Designing a minibinder against a Nocardia DUF4440 protein

Our target is a DUF4440 domain-containing protein from Nocardia: METQGFIDEIIDFHVAVTELFAGTAPDRAGAVDALLDRFDPEFTMITPVGGVLTKAGLRNLFQDGFGKTPDLVIDITEIVPIATTATSGLVRYAEFQRAGTDAILRRSTAYFVRAEGRVLWRHLHETFADS

We start from this 65-residue binder: MSRYERLYASLTPEEREEFARFSRADGMQQVYIENVRDEAGRDAADEVLEPYLRSFLPLWRRRNR

Every structure and outcome here is a computed prediction, and none comes from an experiment.

Our first candidate changes D to Q at position 26 and M to H at position 28. Binder D26 lies against the target's I104 and forms a salt bridge with its R106, while binder M28 touches its V17 and F21. On this prediction, the pair would make binding weaker. No reliable pose emerges. Losing a charge pair or making a greasy contact polar could each be responsible.

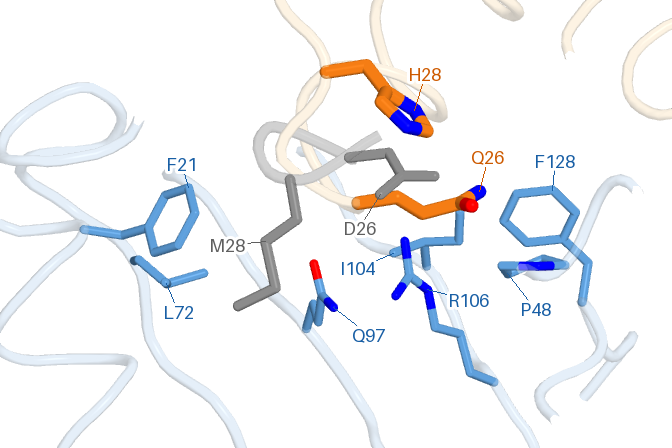
D to Q at position 26 and M to H at position 28, overlaid on the earlier pose near target F21, I104 and R106, with old side chains gray, new ones orange and target residues blue. Only one of the repeated predictions is pictured each time, with dashes for its possible hydrogen bonds; only those that persist from model to model count as bonds in the text.

Next we take M to W at position 28 and Y to I at position 52, where the tyrosine, in the binder's fourth helix, rests on the target's V49 and F128. Together they weaken predicted binding. Again the placement is uncertain, so we cannot separate the tryptophan's bulk from the loss of the tyrosine ring.

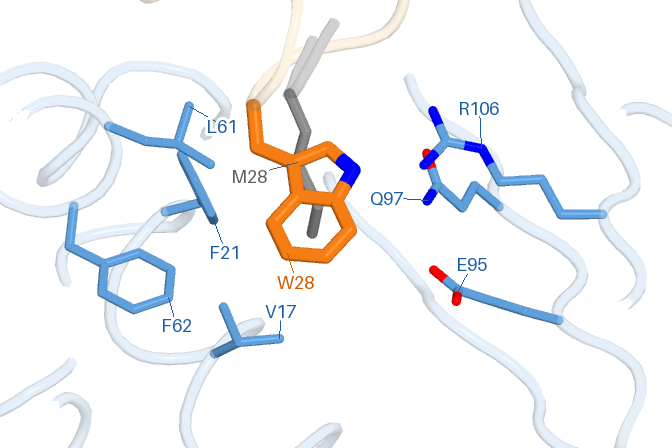
M to W at position 28, near target V17, F21 and L61.

Now consider M to F at position 28 alone, replacing that third-helix contact with the target's V17 and F21. The change leaves predicted affinity about the same, and we keep the parent. The ring reaches the target's F21, M45, L53, L58 and L61. This hydrophobic patch seems to accept it, but touching more residues brings no clear gain.

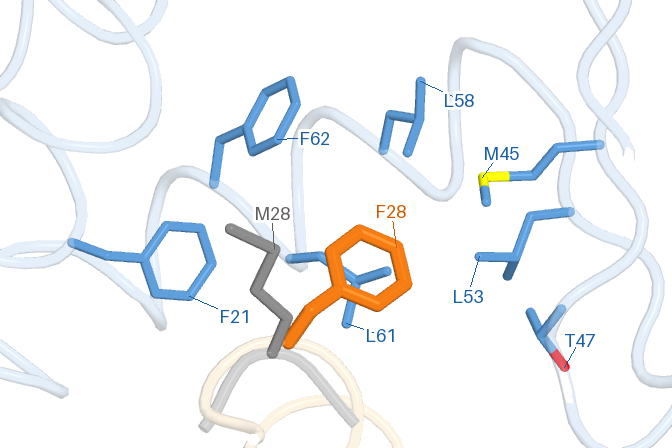
M to F at position 28, among target F21, M45, L53, L58 and L61.

We turn to Q to M at position 29 and P to R at position 58. Binder Q29 grazes the target's V49 and R106, and P58 has no consistent partner. This binder is predicted to outbind the parent by a wide margin, and becomes the new parent. M29 settles against the target's V49, while R58 still has no regular contact. A nonpolar side chain may suit that valine, and removing proline may steady the fourth helix; we cannot divide the credit.

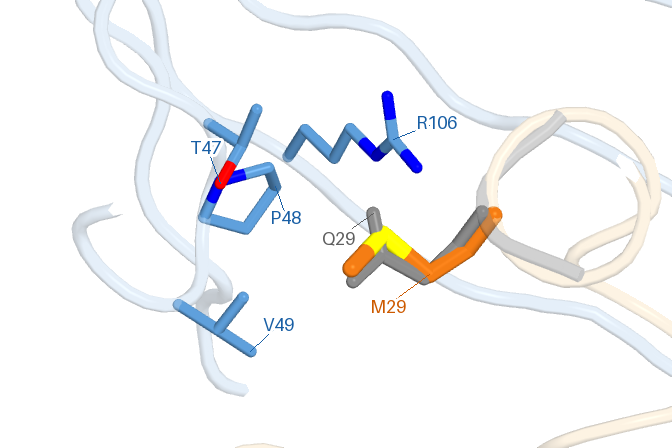
Q to M at position 29, beside target P48, V49 and R106.

Take E to P at position 34, where the glutamate only brushes the target's K68. The variant's affinity is estimated to be far lower than the parent's. It has no dependable pose. Proline lacks the backbone hydrogen a helix needs, so it probably disrupts the third helix.

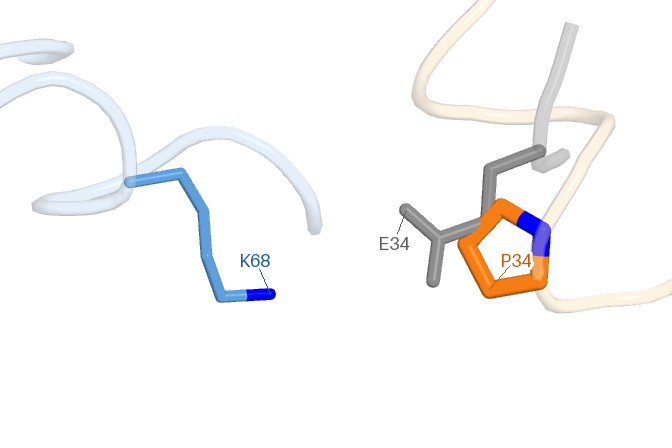
E to P at position 34, near target K68.

Here we pair Y to W at position 52 with S to T at position 55. Both original residues touch the target's F128, and the tyrosine also meets its V49. The pair weakens binding in the model. T55 stays on the target's F128, while W52 meets F128 and I104 but leaves V49. The larger ring may fit poorly, though threonine could contribute.

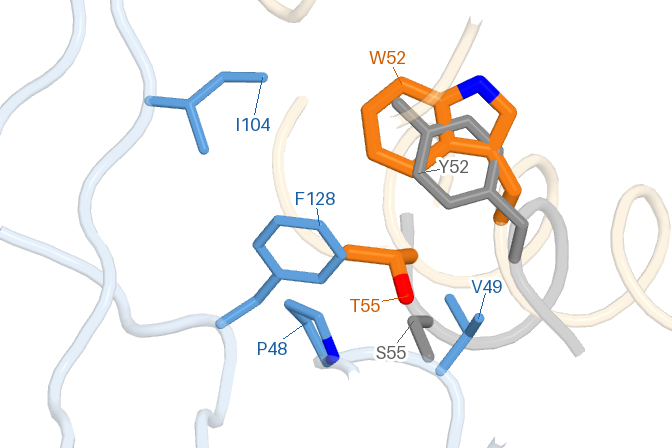
Y to W at position 52 and S to T at position 55, near target V49, I104 and F128.

In the second helix we try R to Y at position 21. In the parent, this arginine lies against the target's D102 and makes a salt bridge with it. On this prediction, binding would be weaker. Tyrosine keeps the contact but cannot pair charges, a likely cost beside an acidic loop.

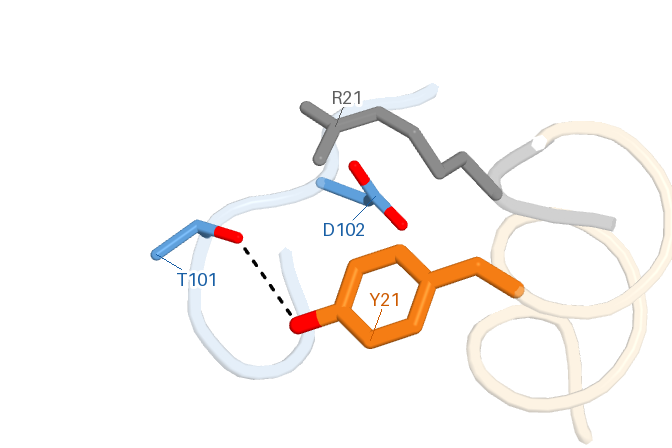
R to Y at position 21, beside target T101 and D102.

Now G to P at position 27, where glycine opens the third helix and scarcely reaches the target's T69. The substitution strengthens predicted binding, and we carry it forward. Proline nestles against the target's F21, T69 and L72. Binder R24 gains a salt bridge to target D71 and a hydrogen bond to the A99 backbone, although binder V31 leaves target K68. Proline is often comfortable at the start of a helix, and here it plausibly fills space while stiffening the backbone.

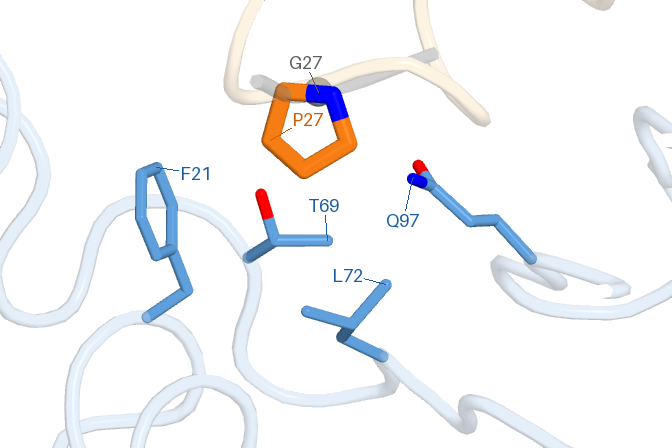
G to P at position 27, against target F21, T69 and L72.

The next candidate combines R to K at position 21 with M to Y at position 29. The arginine now bonds to the target's T101 and D102, and the methionine touches its V49. These changes decrease predicted affinity. Y29 adds the target's T47, but K21 merely touches D102, and binder R24 loses its bonds to target D71 and A99. The thinner polar network may explain it, though neither substitution is isolated.

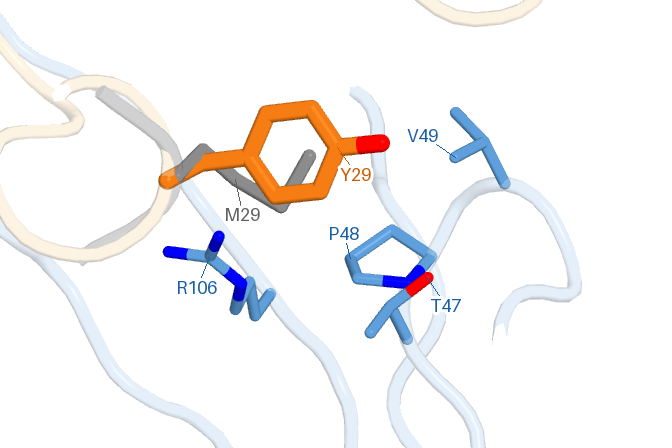
M to Y at position 29, near target T47 and V49.

Consider Y to K at position 32, where the ring lies on the target's L53. This binder is expected to underperform the parent. Lysine still reaches that leucine, and binder M29 picks up target T47, but a flexible, charged chain probably covers this nonpolar surface less well.

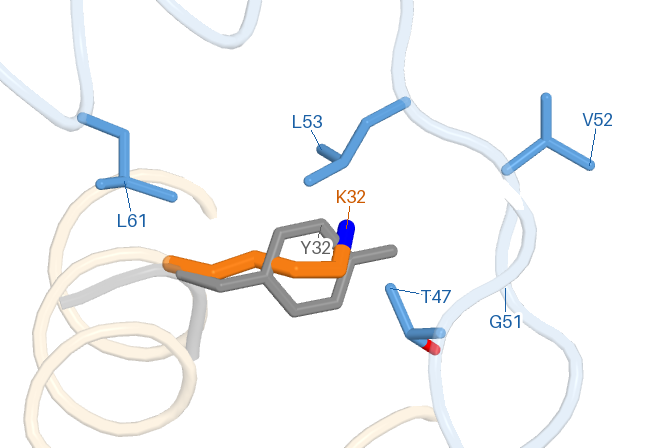
Y to K at position 32, near target T47, L53 and L61.

Along the fourth helix, we try V to F at position 48 and R to H at position 62. The valine skims the target's V49, and the arginine forms a salt bridge with its D130. Affinity is estimated to be lower than the parent's. F48 meets the target's V49 and G51, but H62 touches D130 without the bridge. Binder R24 also loses its bridge to target D102, which binder E18 now approaches. These electrostatic costs may outweigh the added packing.

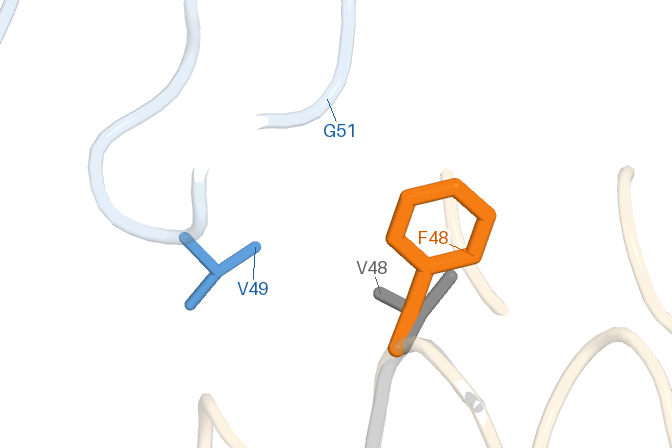
V to F at position 48, beside target V49 and G51.

Next come R to A at position 24 and Y to A at position 52. The arginine bonds to the target's D71, D102 and A99 backbone, and the tyrosine covers its V49 and F128. The pair greatly weakens modelled binding. No trustworthy pose remains, perhaps because two separate anchors are trimmed at once.

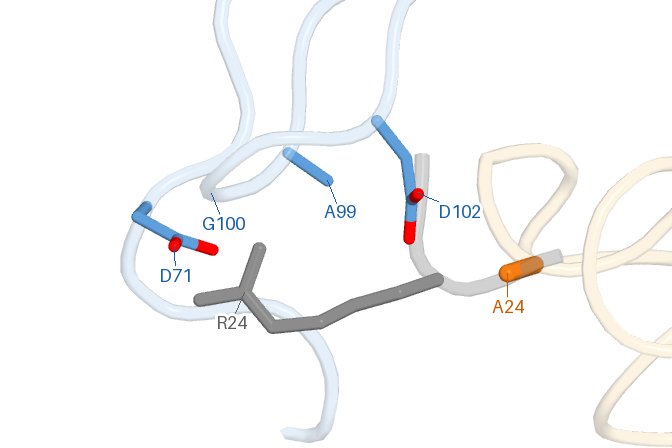
R to A at position 24, near target D71, A99 and D102.

We now change that same arginine differently, R to Y at position 24, along with P to V at position 51, where proline touches the target's V49. On this prediction, binding would be stronger, so this becomes the parent. Y24 lies along the target's T69, D71, A99 and G100 and hydrogen-bonds to D71, while V51 keeps the valine contact. Binder R21 loses its salt bridge, so charge pairs at this loop appear dispensable. The ring's packing may compensate, or removing another helical proline may help.

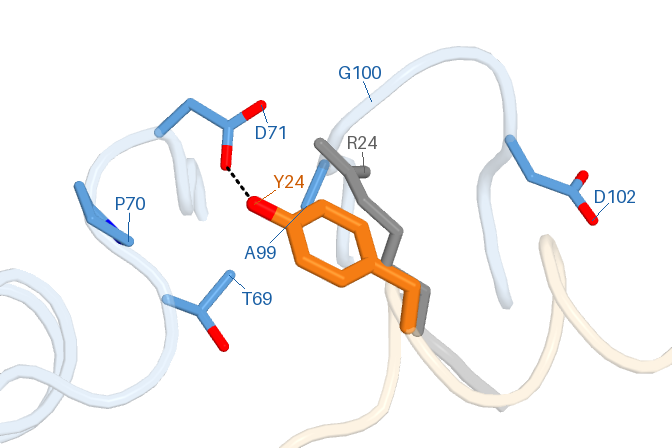
R to Y at position 24, among target T69, D71, A99 and G100.

Now take Y to E at position 32 and Y to F at position 52. The first tyrosine touches the target's T47 and L53, the second its V49 and F128. Together the substitutions weaken predicted binding. E32 hydrogen-bonds to target T47 but abandons L53, and F52 keeps only target F128. Either loss of nonpolar contact could matter.

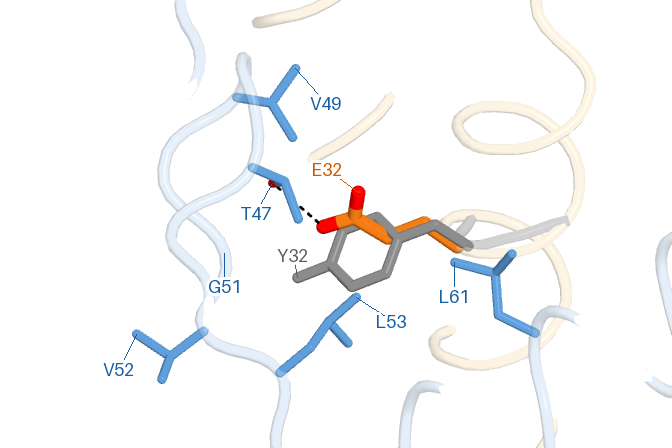
Y to E at position 32, near target T47 and L53.

What about Y to V at position 52 alone, again replacing the contact with target V49 and F128? The change sharply decreases predicted affinity. Valine hardly reaches V49 and misses F128 altogether. With the substitution isolated, we can infer that tyrosine's reach across both residues matters.

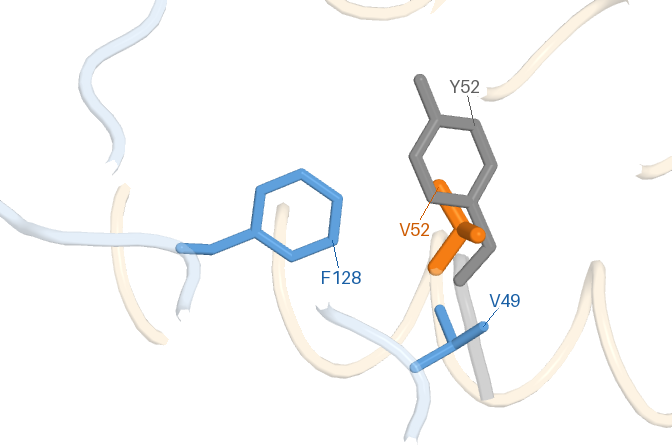
Y to V at position 52, near target V49 and F128.

We return to M to F at position 28, now with L to I at position 59. The methionine touches the target's F21 and L61, and the leucine its F128 and D130. This binder is predicted to outbind the parent, and we keep both substitutions. F28 spreads over the target's F21, M45, T47, L53 and L61, while I59 only skims its surroundings. Phenylalanine alone made little difference earlier, so the gain could come from the changed context, the isoleucine, or both.

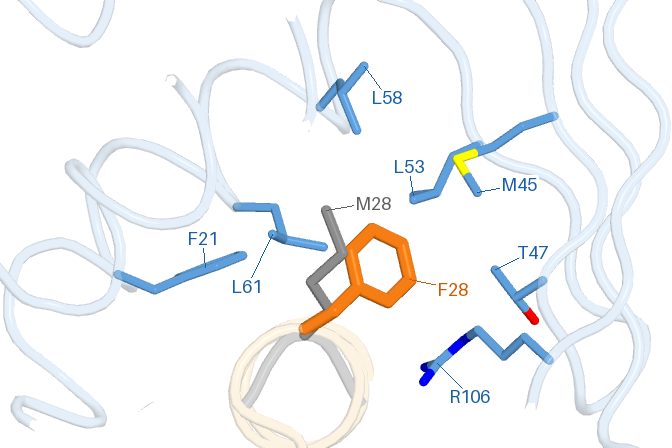
M to F at position 28, among target F21, M45, T47, L53 and L61.

That candidate is our best overall, with a confidently modelled interface and predicted binding far stronger than at the start: MSRYERLYASLTPEEREEFARFSYADPFMQVYIENVRDEAGRDAADEVLEVYLRSFLRIWRRRNR

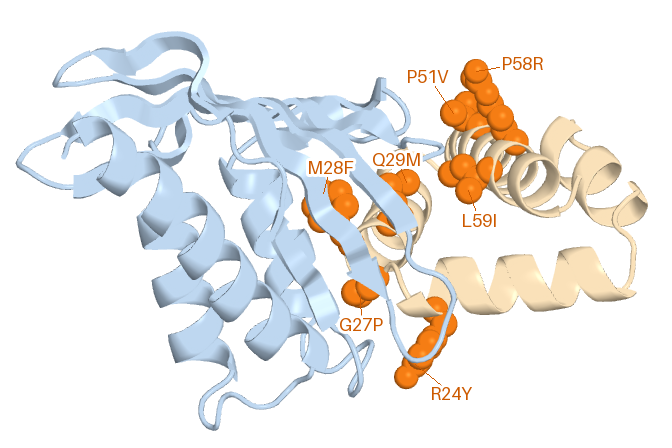
The final complex, with the target pale blue, the binder pale orange and side chains that differ from the start as orange spheres.

So what does this target want? The predictions favor hydrophobic coverage from the binder's third helix: proline at 27, phenylalanine or methionine at 28, and tyrosine at 32, over the target's F21, L72, L53 and L61, with methionine at 29 on its V49. They favor tyrosine at 52, spanning target V49 and F128; every candidate replacing it fares worse, though only valine is tested alone.

Around that core, the favored design places tyrosine at 24 against target D71, keeps arginine at 21 by the T101 loop, pairs D26 with target R106, and offers R58 and R62 to target D130. The predictions argue against charged residues at 32, short side chains at 52, and proline within a helix, as at 34. They also warn us that extra contacts alone need not make a better design.